# Fitting a minibinder to a serralysin C-terminal domain protein

The target is a peptidase M10 serralysin C-terminal domain-containing protein from Microvirga, possibly a single domain of it: MAYKKISTKGYSPFGLKFVGDGLIFKADSADDRILGTRADDHLGGGGGDDTLNGGAGNDLISGGAGNDVLTGGSGVDTFGLGGDLGKSIDRVTDFRSKIGEKIILNAYVFEDLEVSPKQPVDPDARDSGPLAASNFWIGKSAKDADDRLVYDKATGALYYDADGNGAGAAIQFAQFKAGTALSADCFLIL

The starting design is a 94-residue minibinder: MIKVKEAVKILKKDPDAIVVFEFPYKDPDLDPGEYNSIDVVAKAKNPDTLEVAIVDRTVDGEVEVLFRMIIGIDNLKYFVDFVRMIVRYKQYQQ

Co-folded model of the target and the binder:
Amino acid sequence: MAYKKISTKGYSPFGLKFVGDGLIFKADSADDRILGTRADDHLGGGGGDDTLNGGAGNDLISGGAGNDVLTGGSGVDTFGLGGDLGKSIDRVTDFRSKIGEKIILNAYVFEDLEVSPKQPVDPDARDSGPLAASNFWIGKSAKDADDRLVYDKATGALYYDADGNGAGAAIQFAQFKAGTALSADCFLIL
Amino acid sequence: MIKVKEAVKILKKDPDAIVVFEFPYKDPDLDPGEYNSIDVVAKAKNPDTLEVAIVDRTVDGEVEVLFRMIIGIDNLKYFVDFVRMIVRYKQYQQ
């Protein structure tokens, strides 16, 4: 594949508007503060312990590696969490399920999560779609083998428990404000 | 598709290598089995840095560079994961 003499117009026929939708990605592993614009932004922190704020607009926010603090701001925002599962915890300061905000979990990191309905796959992708409701449990620990996302609402802590109520330890990967409402339909496995 | 760890090994060994991560997507007008792609294209710039690009490549062979930057080689995983998330989410919303 050769990418010679390529124009940089910032168009995407897929609807990724790199002109008009801010794309902000941190190229280093430093601890950084990133503030989005009033437009719909895509923010990525890369490495380091970062603070990302989407600002206004419907933003897509991913901290990457490190213990990140993610704020959506106004608008309907979407959060990519668990980028370095088992090594860090991302804190989401203002998640609002009632307005349709979503959490994206990487299907190649969270390998034991099930989706329902299962989307038709492209040939090279893992199954993607909404989290199966059976995989989500609100409580201090998994109740059965299917409870692979466990949410302690009293503390706001979200855990991945690959074997549910099996012997394996649950891994906290996200922290919400205590009492934040979450349900299975907040989660997209992509 | 190549795993990021293998891509990093290639890029460290061969400054002329180009590694591509392909993320297929569909327009409504495409026939079954046809896909466009958003590609992440990476090439070594210095021993510890990469030049990366986000490229829209259509089924009819048109290519448009959407974004370019220089990143540390240790951030390739996070850049690739970031672009994949964007593409998959946009596809899901359709």

The site is a sheet of target strands bearing hydrophobic side chains such as L23, F25, L60, I104 and L190, bordered by loops. The binder covers it mainly with its second helix and fourth strand. All structures and outcomes here are computed predictions, and none is measured.

Each variant edits the baseline, meaning the best design so far, and its edits carry forward only if it improves on that design.

## The helix across the sheet

Binder Y92 rests on target Q119, P130 and L188. Would Y92->I bind better or worse than the baseline? Neither: predicted binding is about the same. Isoleucine touches target Q119 and L190, so an aromatic ring seems optional here.

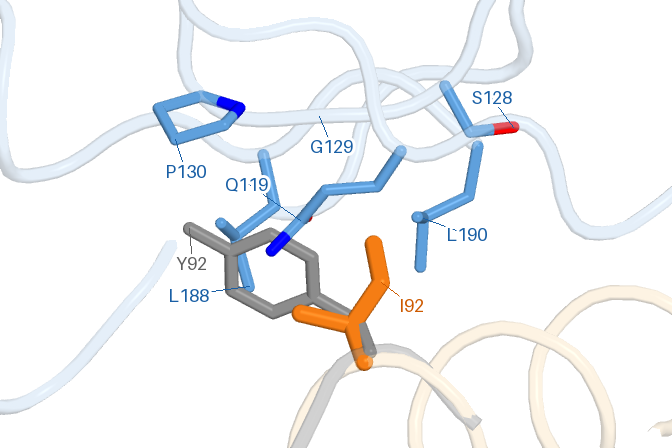
Y92->I, with the old side chain gray, the new one orange, and target residues including Q119, P130, L188 and L190 blue. Each close-up shows one of several predicted models, with close polar atoms joined by dashes; the text follows the consensus of the predictions, so the two can differ.

Binder D81 only grazes target N106. Is the effect of D81->Y on affinity positive, negative or null? Null, by prediction. Tyrosine merely brushes target N106 and V109, probably burying too little surface to matter.

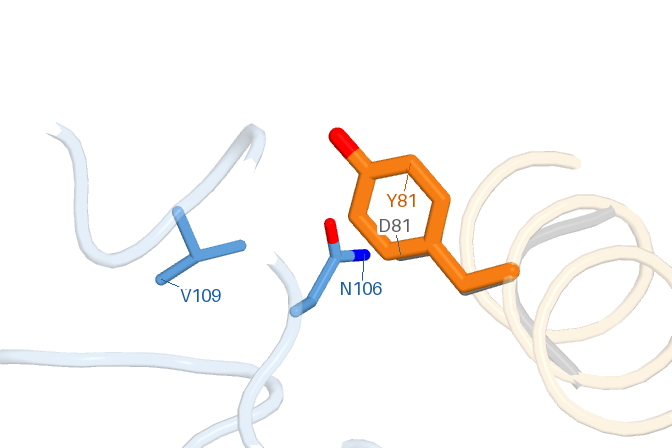
D81->Y beside target N106 and V109.

Binder F82 spreads over target L23, F25, H42, L43 and G44. How does F82->L alter the interaction? The modelled strength is essentially unaltered. Leucine retains only target L23 and L43, but binder Y78 now reaches target F25, which may compensate.

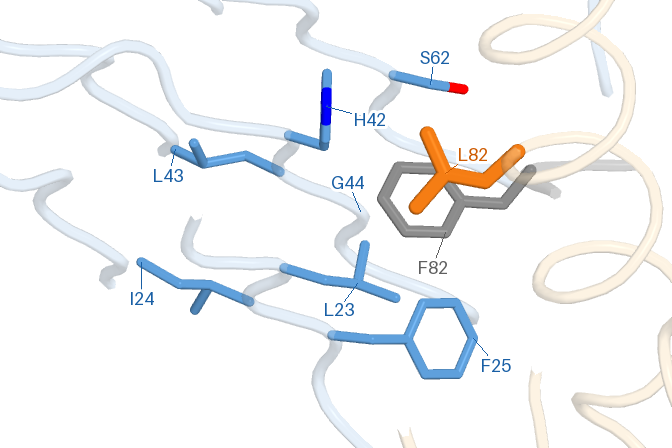
F82->L with target L23, F25, H42, L43 and G44.

## The strand beside the target's A27 loop

Binder G72, in the fourth strand, shares a backbone hydrogen bond with target A27. Does G72->E enhance affinity? Yes, predicted affinity rises, and this becomes the baseline. The binder shifts, and glutamate keeps the backbone bond while lying against target D28 and hydrogen bonding to both the backbone and side chain of target S29. A carboxylate suits such donors, though the repositioning may also contribute.

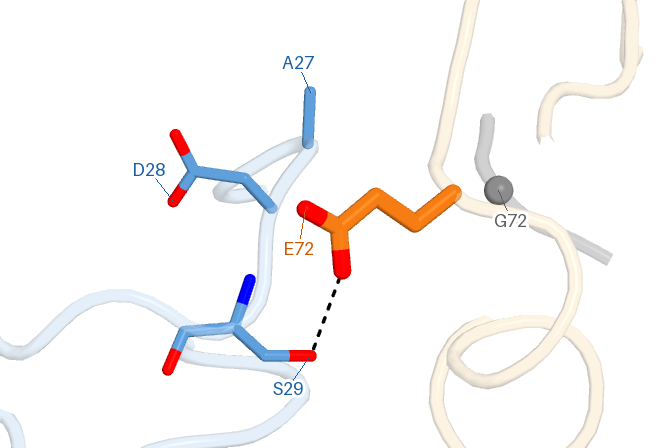
G72->E with target A27, D28 and S29.

Binder N75 hydrogen bonds to the backbone of target A27, D28 and G47. Binder K90 grazes target H42, while binder D29 and D60 have no lasting contact. What does D29->S + D60->G + N75->L + K90->W do to binding? It enhances predicted binding, and all four edits join the baseline.

Leucine settles against target A27 and D28, while the other new residues make no stable contact. The binder shifts again, and its Y78 gains a hydrogen bond to target D84. Trading polar bonds for nonpolar packing may seat the helix better, but no single edit can take the credit.

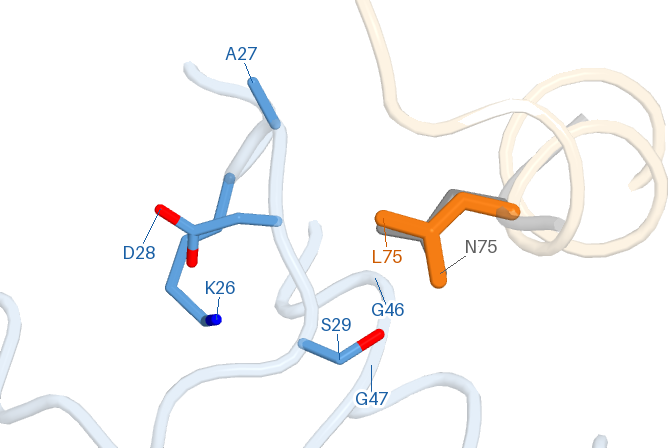
N75->L with target A27, D28, S29 and G47.

## The F14 flank and the helix face

Binder I38, in the second strand, leans on target F14. Does I38->Y improve or worsen binding? It worsens predicted binding. The binder moves, and tyrosine finds no lasting partner. Its long, polar-tipped ring may fit poorly in isoleucine's place.

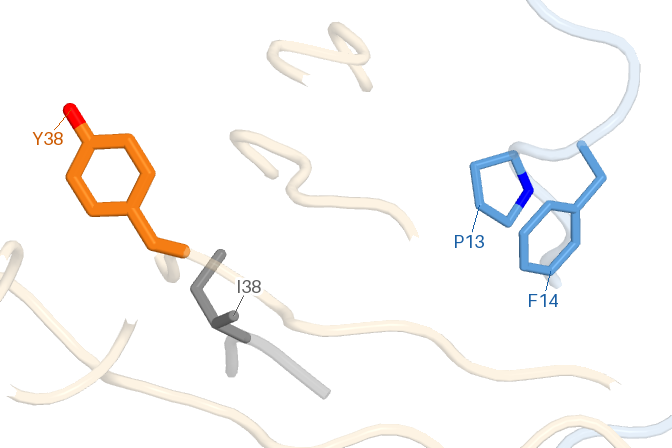
I38->Y near target P13 and F14.

Binder Y78 lies over target G46, G64 and A65 and bonds to D84. Further along the helix, D81 grazes target N106, F82 covers the target's L23 patch, and I86 touches target F14 and H42. Would Y78->F + D81->F + F82->I + I86->L bind better or worse? Far worse, by prediction.

All four new residues still touch the target. However, binder F78 lacks the hydroxyl that bonded to target D84, I82 reaches only target L23 and F25, and binder M85 and Y89 lose some packing. Several small losses of fit may add up.

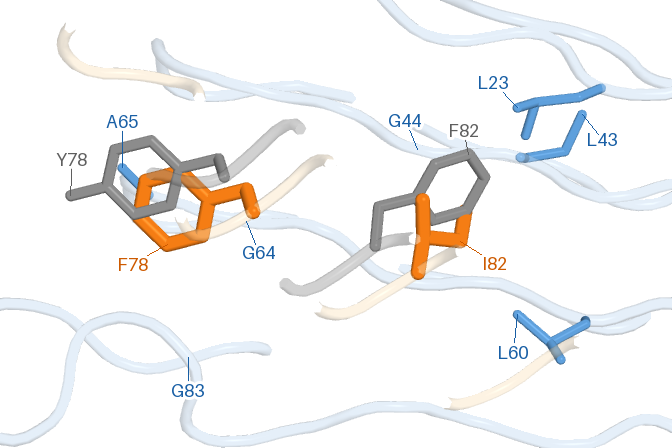
Y78->F and F82->I with target L23, L43, G64, A65 and G83.

Binder Y35 sits in a loop without a persistent target contact. Is the effect of Y35->W positive, negative or null? The computed effect is null. Tryptophan does not engage the target either, which probably explains why.

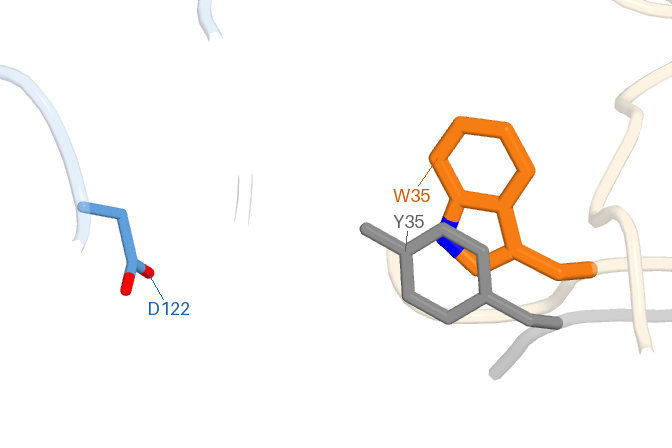
Y35->W with target D122.

Binder L66 touches target P13, while binder K77, Y78 and R88 hydrogen bond to the target's G83 backbone, D84 and S128, respectively. How does L66->M + K77->T + Y78->Q + R88->Y alter the interaction? The predicted interaction is diminished. In a shifted pose, methionine meets target F18, glutamine G46 and A65, and tyrosine L190, while threonine has no partner. Losing those hydrogen bonds is a plausible cause, though the edits cannot be separated.

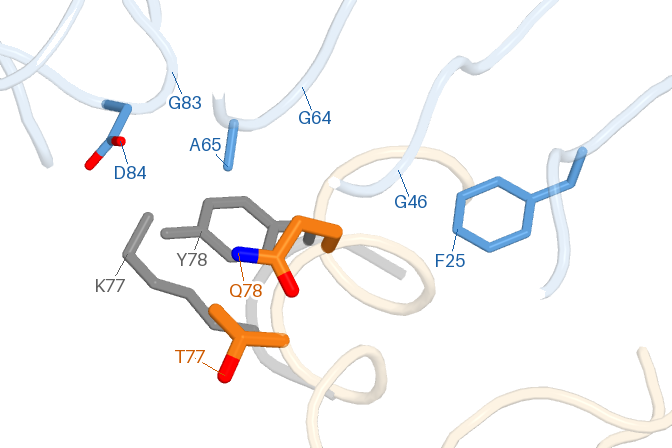
Y78->Q and K77->T with target G46, A65, G83 and D84.

Binder Y89 nestles among target L60, T78, I104, L188 and L190, hydrogen bonding to the threonine. Does Y89->L enhance affinity? No, predicted affinity is comparable. Leucine keeps target L60, I104 and L190, suggesting that covering this greasy patch matters more than the hydrogen bond.

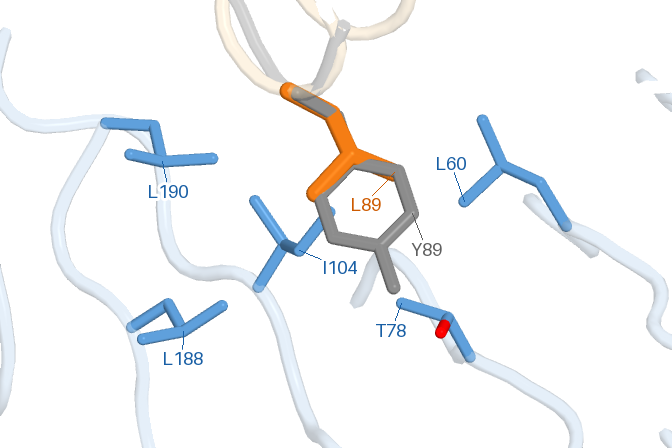
Y89->L among target L60, T78, I104, L188 and L190.

## The fourth strand and its neighbours

Binder V63 holds no contact with the target. What does V63->E do to binding? It leaves predicted binding about unchanged. Glutamate also stays clear of the interface, where its charge presumably matters little.

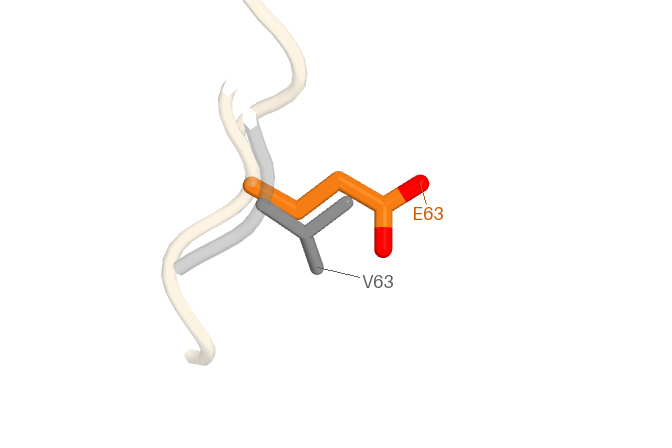
V63->E, with no target residue close enough to draw.

Binder I38 and I86 both touch target F14, with I86 also on target H42. Binder L66 meets target P13, and Y78 spans target G46, G64, A65 and D84. Does I38->W + L66->W + Y78->N + I86->N improve or worsen binding? It greatly worsens predicted binding.

Binder W38 keeps target F14, but W66 finds no partner. The asparagines at 78 and 86 hydrogen bond to the target's G46 backbone and H42, respectively. Those bonds probably cannot repay the lost packing, although the bulky tryptophans may share the blame.

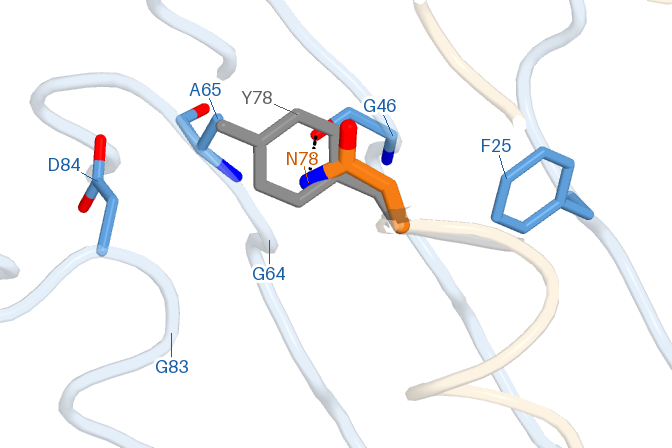
Y78->N with target G46, G64, A65 and D84.

Binder E72 and L75 hold the target's A27 loop, while binder L66 touches target P13 and F79 touches target F25. Would L66->A + E72->V + L75->N + F79->W bind better or worse? Much worse, according to the prediction.

Alanine keeps its contact, asparagine bonds to the loop, and tryptophan adds target A27. But the binder shifts, valine loses the backbone bond to target A27, and binder M69 and I71 come off target F25. The fourth strand appears to be dislodged, perhaps by the larger ring or the valine.

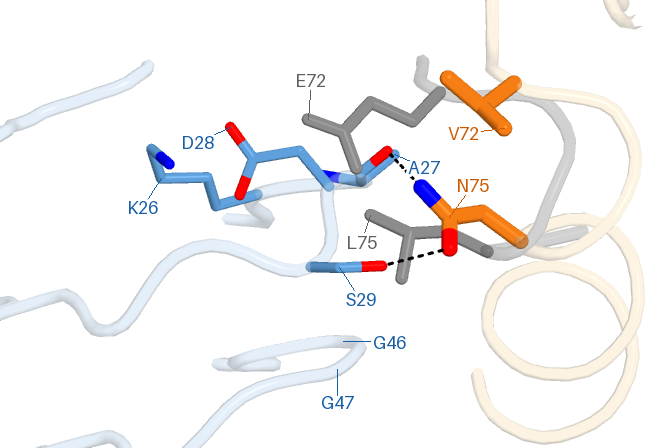
L75->N and E72->V with target A27, D28, S29 and G47.

In the baseline, binder I38 still rests on target F14. Is the effect of I38->A positive, negative or null? The predicted effect is null. Alanine touches target F18 instead, so the earlier tyrosine probably suffered from poor fit more than from losing F14.

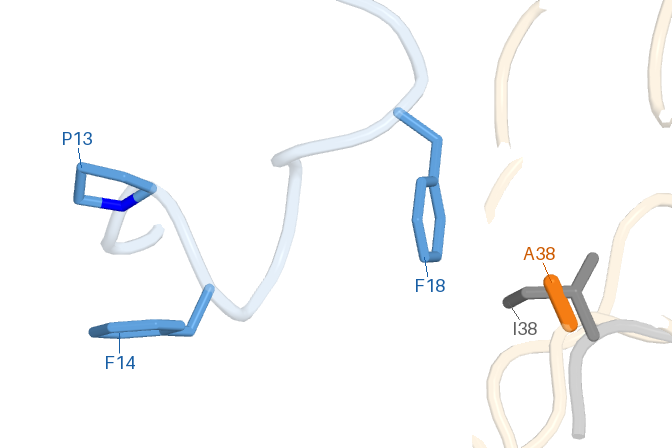
I38->A with target P13, F14 and F18.

Binder E72 bonds to target A27 and S29 and lies against D28. How does the reversal E72->G alter the interaction? Its computed strength is largely unaltered. Glycine only skims target A27, but binder D74 picks up target S29 and binder R88 forms a salt bridge with target D122. These replacements, or the edits adopted since G72->E, may make glutamate dispensable. The baseline keeps E72.

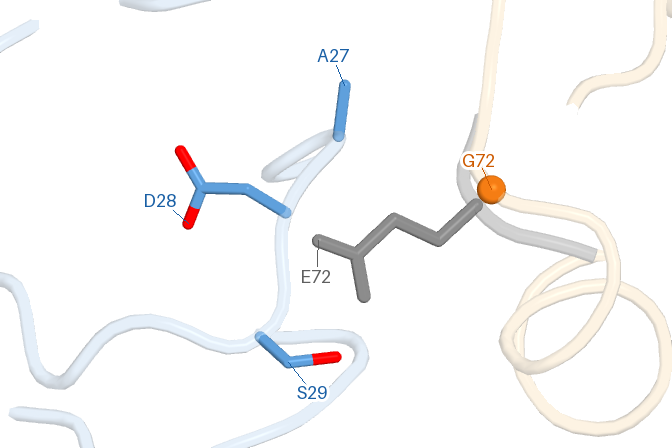
E72->G with target A27, D28 and S29.

## The two ends of the helix

Binder M69 touches target F25 and A27, I86 touches target F14 and H42, R88 bonds to target S128, and Y89 fills the target's L60 patch. Does M69->I + I86->L + R88->A + Y89->G enhance affinity? No, predicted affinity falls sharply.

Isoleucine loses target F25, leucine adds target L60, and alanine trades the hydrogen bond for contact with target L190. Glycine scarcely reaches that same residue. Emptying the hydrophobic patch is a likely cause, though that edit is not tested alone.

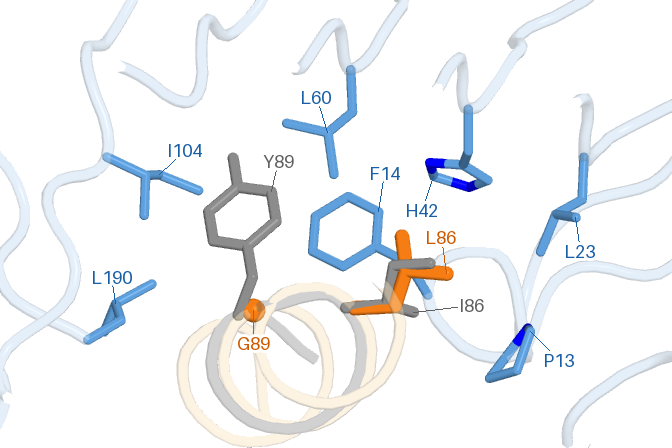
I86->L and Y89->G with target F14, H42, L60, I104 and L190.

Binder P28 and W90 lack stable contacts, while E72 and L75 engage the target's A27 loop. What does P28->D + E72->S + L75->N + W90->D do to binding? It impairs modelled binding.

Serine keeps only the backbone bond to target A27, asparagine regains its bonds to the target backbone, and neither aspartate engages. Binder Y78 loses its bond to target D84, but that also happens harmlessly with E72->G. The result fits a preference for leucine at 75 without isolating it.

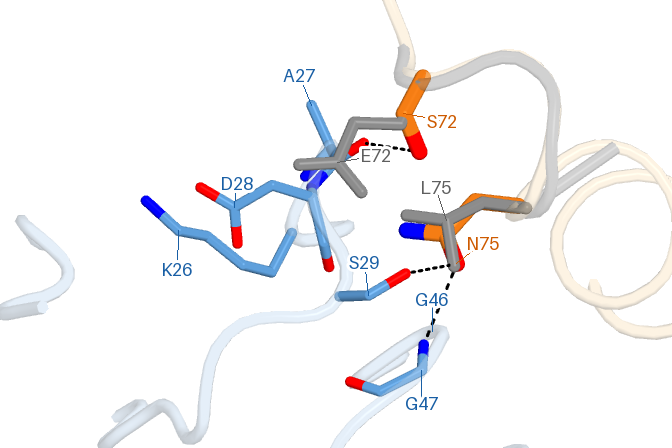
L75->N and E72->S with target A27, D28, S29, G46 and G47.

Binder I38 and F79 touch target F14 and F25, respectively, while binder Y89 and Y92 cover the area around target L188 and L190. Does I38->V + F79->L + Y89->E + Y92->I improve or worsen binding? Predicted binding is far worse. The binder cannot be placed reliably, so no contacts explain the result. One suspect is the glutamate, since burying a charge among leucines and isoleucines is costly.

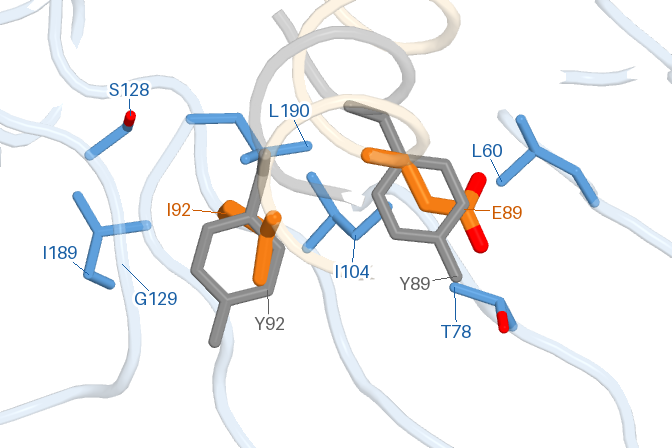
Y89->E and Y92->I with target L60, T78, I104 and L190.

## What the target wants

The best design carries D29->S + D60->G + G72->E + N75->L + K90->W. It is predicted to bind far better than the start, with a confidently modelled interface.

Its sequence is: MIKVKEAVKILKKDPDAIVVFEFPYKDPSLDPGEYNSIDVVAKAKNPDTLEVAIVDRTVGGEVEVLFRMIIEIDLLKYFVDFVRMIVRYWQYQQ

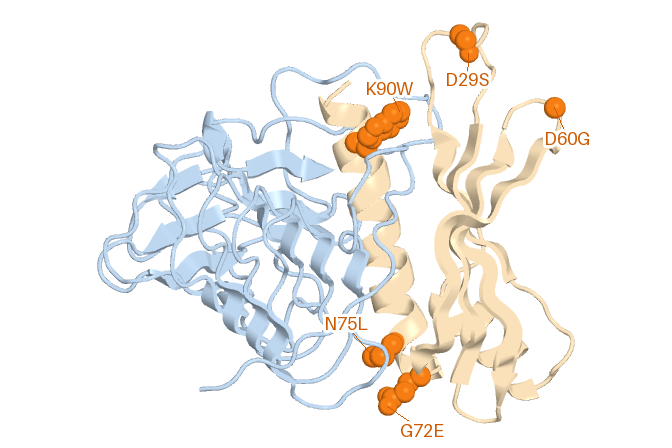
The final complex, with the target pale blue, the binder pale orange, and side chains that differ from the start as orange spheres.

The predictions favor a hydrophobic helix face across the target's sheet, carried by binder F79, F82, M85, I86 and Y89. Positions 82 and 89 each accept leucine in place of a ring, and 92 accepts isoleucine. At binder position 78 they favor tyrosine, whose ring covers small loop residues while its hydroxyl reaches target D84, although replacements appear only alongside other edits. Binder K77, R84 and R88 supply hydrogen bonds around the rim.

Beside the target's A27 loop, the favored arrangement has binder M69 and I71 on target F25 and A27, with leucine at 75. Glutamate at 72 helps the starting design, though glycine does about as well in the final one.

The predictions disfavor tyrosine at binder position 38, and combinations that put small polar residues at 78 and 86, place glycine or a negative charge at 89, or pull the fourth strand away. The edits at peripheral positions 35, 63 and 81 offer no predicted gain.